The binder covers an exposed strand near the N-terminus of a bacterial 2-iminobutanoate/2-iminopropanoate deaminase, along with the flanking loops and part of a nearby helix.

Target sequence: MSNKPRAILTGNAPAPAGHYSQATRSGSNLYISGQLPIRTDKVPLPDREFETQARQAIANMLAILEAAGGKAEDLCRVTAYIVGVENWPEFNRIYSDMLGGAKPARTVVPVPELHYGHLVEIDAIAAIPDQD

Starting minibinder, 79 residues: SIRDRMDEYSKITIYRRGDDDPDAELILVGDPDRAYRDMIREVRKWYEADPETSRVDFYDKNNRRVDTIDVRELLREAQ

Structure prediction before any mutation:
Amino acid sequence: MSNKPRAILTGNAPAPAGHYSQATRSGSNLYISGQLPIRTDKVPLPDREFETQARQAIANMLAILEAAGGKAEDLCRVTAYIVGVENWPEFNRIYSDMLGGAKPARTVVPVPELHYGHLVEIDAIAAIPDQD
Amino acid sequence: SIRDRMDEYSKITIYRRGDDDPDAELILVGDPDRAYRDMIREVRKWYEADPETSRVDFYDKNNRRVDTIDVRELLREAQ
Repeated sequence: MSNKPRAILTGNAPAPAGHYSQATRSGSNLYISGQLPIRTDKVPLPDREFETQARQAIANMLAILEAAGGKAEDLCRVTAYIVGVENWPEFNRIYSDMLGGAKPARTVVPVPELHYGHLVEIDAIAAIPDQD
Repeated sequence: SIRDRMDEYSKITIYRRGDDDPDAELILVGDPDRAYRDMIREVRKWYEADPETSRVDFYDKNNRRVDTIDVRELLREAQ
């Protein structure tokens, strides 16, 4: 199998808003772009509370993973950027709820702000077995 | 026509001229009309970014390649 990267695209996650792909795959490795808490259909979130945003960002990352044939247990690495370190306990609760039994390597980075006033951004790397 | 068979496909792959390794894989979702619109939008983006974009292969629900079309023909058909 070629290790040449290919773009992975799905309508179940927000379209890229710039010069990048939702994910790229090279061999068994899947590299998921940072996901902001926006809906695929562009309808605004019901509110701008931290929980609502964290759930949407994680859901977007998981939708890309699933489209590529992966499951949460295939995650190797997750990096989350959150606005406000005081939100770390709430992020951890939401994250563990959504990932279930999956426990990839993880970094959570508190940042001063994210683009457009978002409170959460999350990216990931997964290892997905080749299909026959 | 490709439009009439969209309910048979699960994904497409997009290739440059002379290349057997795809540059992109689009997983088709939703009803056939949505899947068609998504496909045309993405194929057009790829072609506009790189005119060497030449071929689209179609896969059925069992991940078997079942159709192929030239990109220019596909985009002409979509008019």

All structures and outcomes here are computed predictions, and none comes from an assay. The binder's second strand pairs with target Ala7 and Leu9, with its second helix alongside. Each trial mutates the running best binder, and only improvements are carried forward.

Binder Glu25 forms a salt bridge with target Arg6, touches Ile8 and pairs with the Ala7 and Leu9 backbone. How does Glu25Lys compare with the starting design?

Result: It is predicted to do far worse, and no reliable pose emerges. Lysine probably turns an attraction to target Arg6 into repulsion.

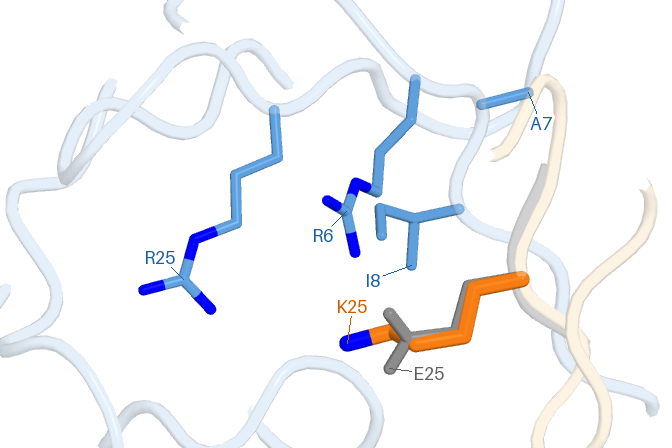
Glu25Lys laid onto the earlier pose, with the old side chain gray, the new one orange, and target Arg6, Ala7, Ile8 and Arg25 blue. In every panel, a dashed line is a polar contact in that particular model; only those that persist from model to model count as bonds in the text.

Binder Glu25 bridges to target Arg6, Leu26 rests on target Leu9, and Val29 on target Gly11 and Asn12. After Glu25Asp, Leu26Phe and Val29Pro, how well does the design bind?

Result: Less well, by prediction, with its placement uncertain. Aspartate may be too short or proline too rigid, but no mutation can be singled out.

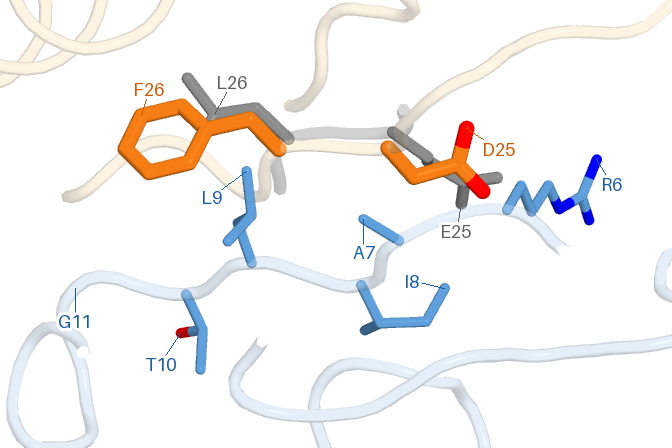
Glu25Asp and Leu26Phe beside target Arg6 through Gly11.

Is binding gained or reduced with Val29Thr, in the binder loop touching target Gly11 and Asn12?

Result: Neither; predicted binding is about the same. Threonine keeps only the Asn12 contact, suggesting that the one with Gly11 matters little.

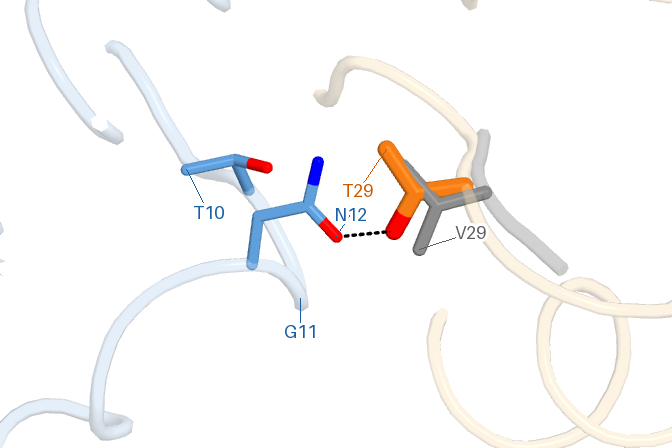
Val29Thr with target Thr10, Gly11 and Asn12.

What is Glu25Tyr, which replaces the acid facing target Arg6, likely to do to binding?

Result: It is expected to diminish it greatly, leaving no dependable pose. Even a neutral replacement fares badly, perhaps through lost charge pairing or the ring's bulk.

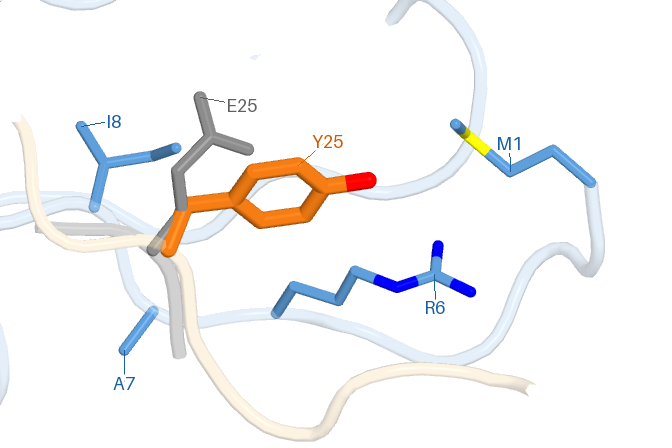
Glu25Tyr with target Met1, Arg6, Ala7 and Ile8.

Binder Val66, in the fourth strand, has no lasting target contact. True or false: Val66Leu changes binding very little.

Result: True, as modelled. Leucine also stays clear of the target, and a new hydrogen bond from binder Asn63 to the target Asp132 backbone brings no evident benefit.

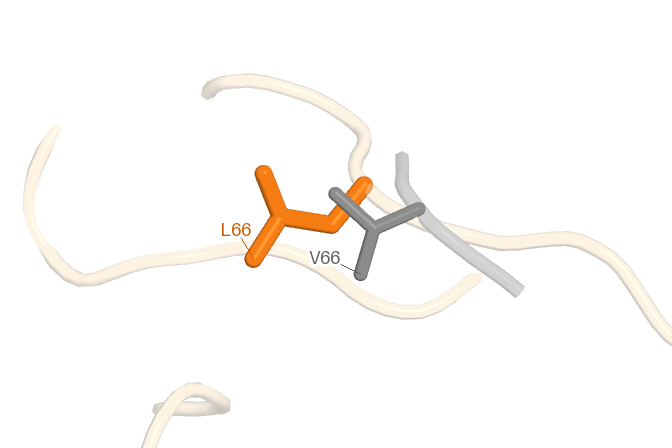
Val66Leu, with no target residue near enough to draw.

Binder loop residue Asn63 grazes target Gln131. Is Asn63His expected to keep, gain or lose binding?

Result: It is expected to keep it. Histidine finds no stable partner, consistent with a peripheral position.

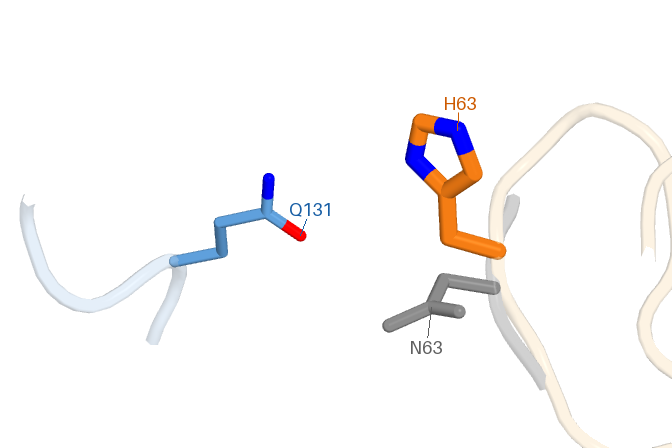
Asn63His with target Gln131.

Asp38, on the binder's second helix, only brushes target Gly11. How does Asp38Trp compare with the running best?

Result: It is predicted to outperform it and is carried forward. Tryptophan lies across target Leu9, Thr10 and Gly11. The surface its broad ring buries probably outweighs the lost hydrogen bond from binder Arg34 to target Gly11.

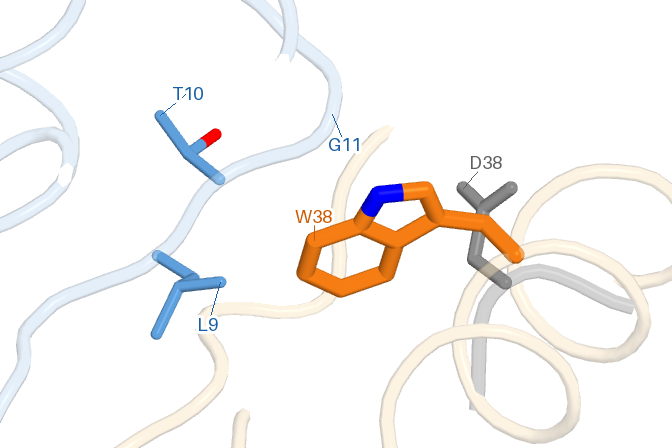
Asp38Trp with target Leu9, Thr10 and Gly11.

Binder Pro22 and Glu25 both meet target Arg6, while binder Leu26 covers target Leu9. How well does the design bind after Pro22Phe, Glu25Ser and Leu26Ala?

Result: Far less well, the prediction says, with no trustworthy pose. Removing both the acid and a hydrophobic contact is a plausible cause, though the mutations' effects cannot be separated.

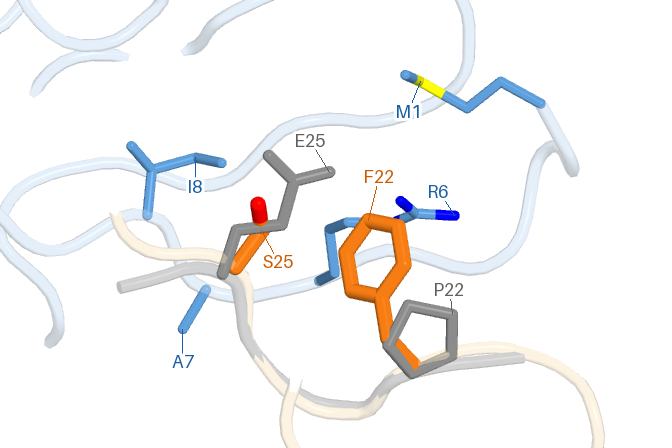
Glu25Ser and Pro22Phe laid onto the earlier pose, with target Met1, Arg6, Ala7 and Ile8.

Ala24, in the binder's pairing strand, lightly touches target Arg6, Ala7 and Leu9. Does Ala24Trp raise or reduce binding?

Result: Computed binding falls sharply, and no clear pose remains. Tryptophan probably lacks room here and forces the paired strands apart.

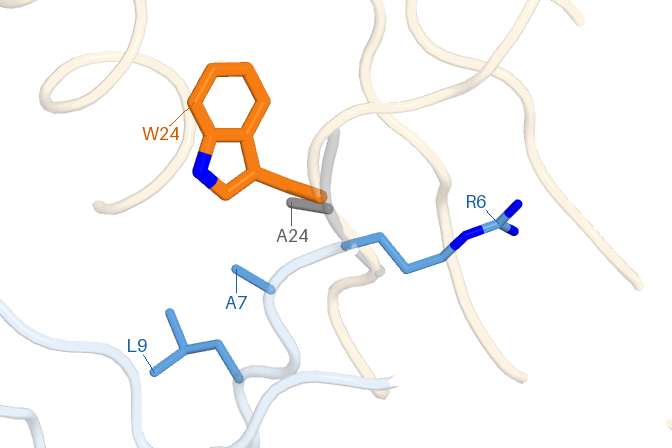
Ala24Trp with target Arg6, Ala7 and Leu9.

Binder strand residue Leu26 sits against target Leu9. What is Leu26Phe alone likely to do?

Result: It enhances predicted binding and joins the running best. Phenylalanine keeps the Leu9 contact, and binder Glu42 settles against that leucine too. The larger ring may enclose it more fully. This mutation was part of an earlier losing combination, so a group's outcome need not apply to each member.

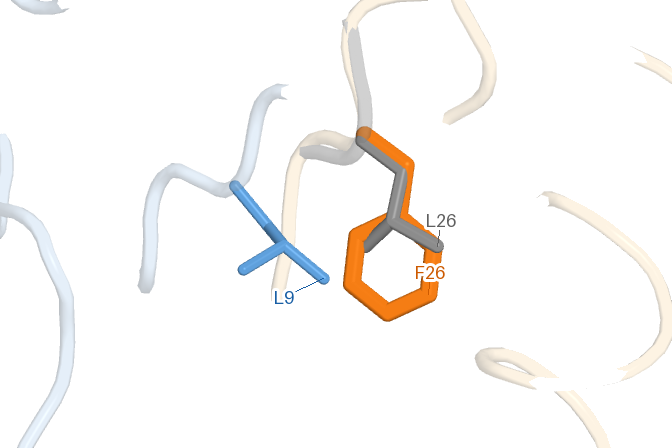
Leu26Phe with target Leu9.

Binder helix residue Glu42 leans on target Leu9. True or false: Glu42Tyr makes little difference.

Result: False; modelled binding deteriorates greatly. Tyrosine reaches target Leu9, Ala15 and Pro16, but binder Trp38 loses its hold on target Leu9 and Thr10. The new ring seems to displace a more valuable one.

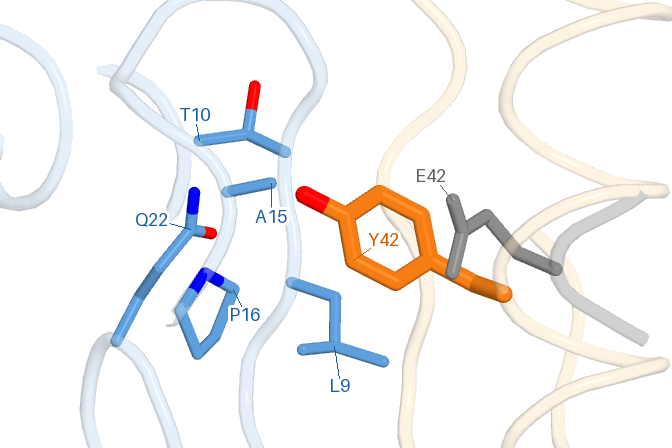
Glu42Tyr with target Leu9, Thr10, Ala15, Pro16 and Gln22.

Binder Trp38 spans target Leu9 through Gly11. Should Trp38Thr keep, gain or lose binding?

Result: A large loss is predicted. Threonine makes no persistent target contact, and binder Glu42 slips off target Leu9. Like the original aspartate, threonine appears too short to cover this patch.

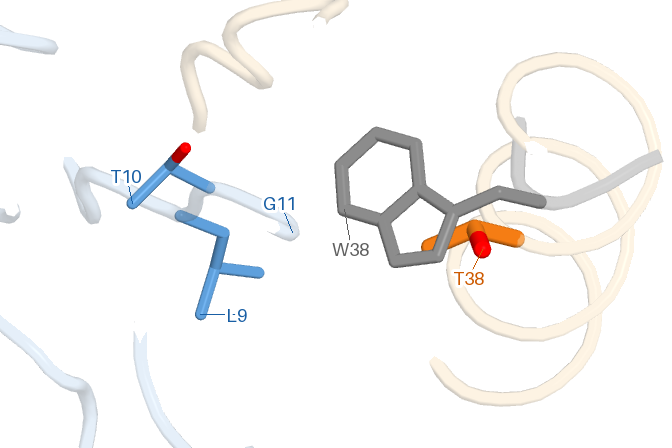
Trp38Thr with target Leu9, Thr10 and Gly11.

Binder Phe26 contacts target Leu9. How does Phe26His measure up to the running best?

Result: It is predicted to fall far short. Histidine still touches Leu9, but binder Trp46 loses target Ala7. A polar ring probably suits this hydrophobic cluster less than phenylalanine or leucine does.

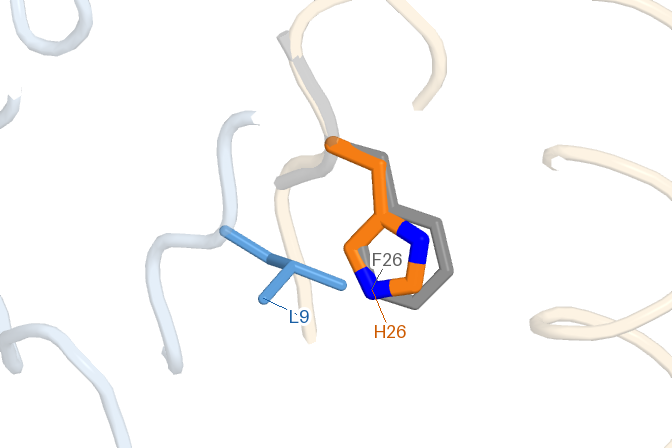
Phe26His with target Leu9.

Binder Pro22 touches target Arg6, and Val29 touches target Gly11 and Asn12. Binder Ile27 pairs with the target Leu9 backbone and contacts Thr10 and Ala67. After Pro22Tyr, Ile27His and Val29Gln, how well does the design bind?

Result: About as well as before, by prediction. Tyrosine's backbone hydrogen-bonds to target Lys4 and Arg6, histidine bonds to the target Ala67 backbone, and glutamine to target Thr10 and Asn12. Binder Glu25 shifts its salt bridge to target Arg25, while binder Asp21 takes over target Arg6. The new polar bonds may only repay the cost of shedding water.

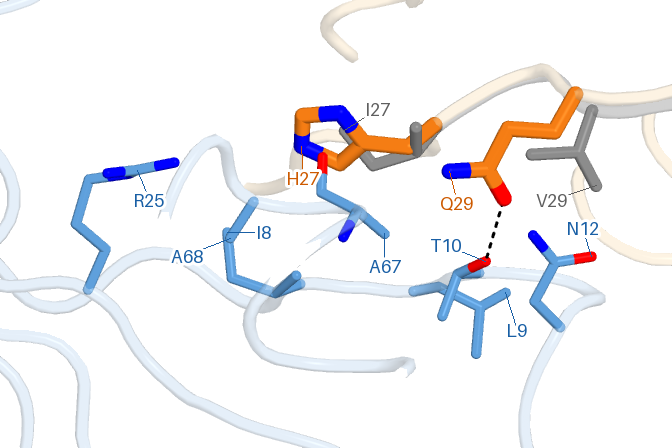
Ile27His and Val29Gln with target residues including Thr10, Asn12, Arg25 and Ala67.

Binder Ile27 lies against target Thr10 and Ala67, and Val29 against target Gly11 and Asn12; Tyr59, in the binder's third strand, has no regular target partner. Is binding gained or reduced with Ile27Phe, Val29Ala and Tyr59Trp?

Result: Gained, as computed, and all three are carried forward. Phenylalanine preserves the backbone pairing and nestles against target Ile8, Ala67 and Ala68. Alanine skims target Asn12, and tryptophan stays off the interface. The contacts point to Phe27 filling a hydrophobic patch, but no variant isolates it.

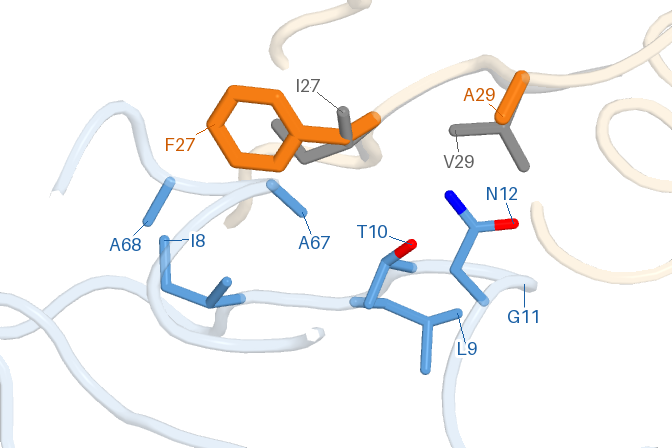
Ile27Phe and Val29Ala with target Ile8 through Asn12, Ala67 and Ala68.

Binder Val66 still lies outside the interface. What is Val66Ile likely to do to binding?

Result: Next to nothing is predicted. Isoleucine, like leucine earlier, makes no sustained target contact.

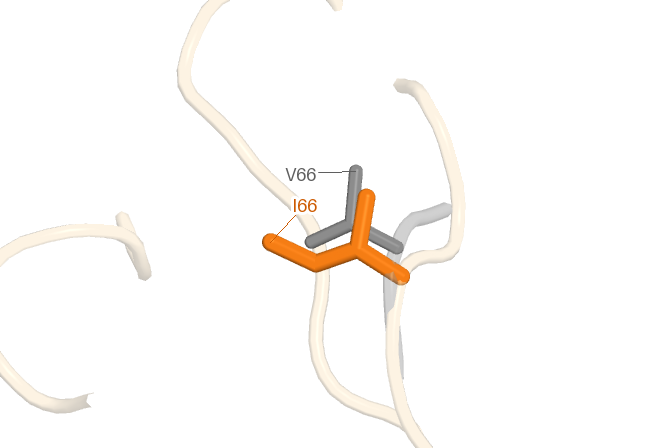
Val66Ile, with no target residue near enough to draw.

Binder strand residue Asp23 forms a salt bridge with target Lys4 and pairs with the Ala7 backbone. Binder Asp31, in a loop, and Met39, in the second helix, lack steady target partners. True or false: Asp23Gln, Asp31Ser and Met39Val together barely change binding.

Result: False; predicted binding is far worse, with no convincing pose. Losing the salt bridge may be responsible, although the other mutations could disturb the binder's own fold.

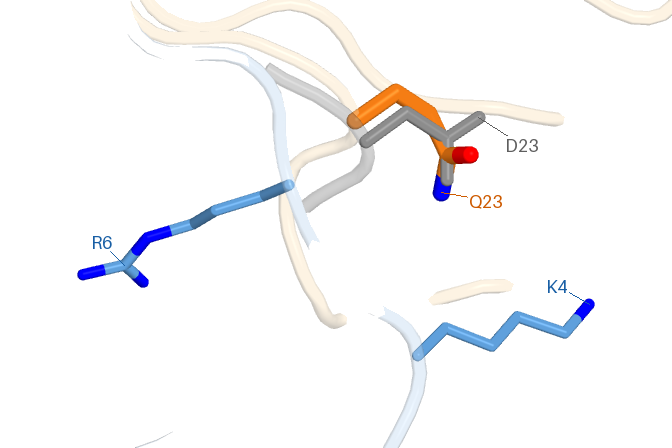
Asp23Gln with target Lys4 and Arg6.

The overall best design carries Leu26Phe, Ile27Phe, Val29Ala, Asp38Trp and Tyr59Trp. It is predicted to bind far better than the start, with a confidently modelled interface.

Final sequence: SIRDRMDEYSKITIYRRGDDDPDAEFFLAGDPDRAYRWMIREVRKWYEADPETSRVDFWDKNNRRVDTIDVRELLREAQ

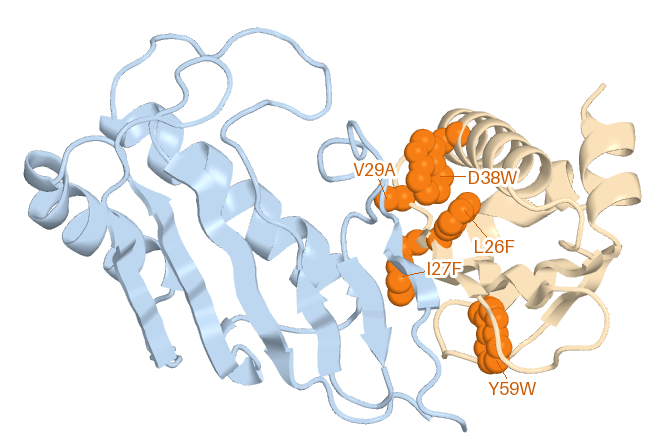
The final complex, with the target pale blue, the binder pale orange and the mutated side chains as orange spheres.

The predictions favor a binder strand, positions 23 to 27, paired with the backbone of target Ala7 and Leu9. At one end they favor acids: binder Asp19 and Asp23 face target Lys4, and binder Glu25 faces target Arg6. Further along they favor large hydrophobic rings: binder Phe26 and Trp38 around target Leu9, and probably binder Phe27 against target Ile8, Ala67 and Ala68. Binder Trp46 covers target Ala7, though no trial varies it.

They disfavor replacing binder Glu25, crowding positions 24 or 42 with bulky rings, making position 26 polar, or shortening position 38. Extra hydrogen bonds at the rim and conservative mutations away from the interface offer little predicted gain.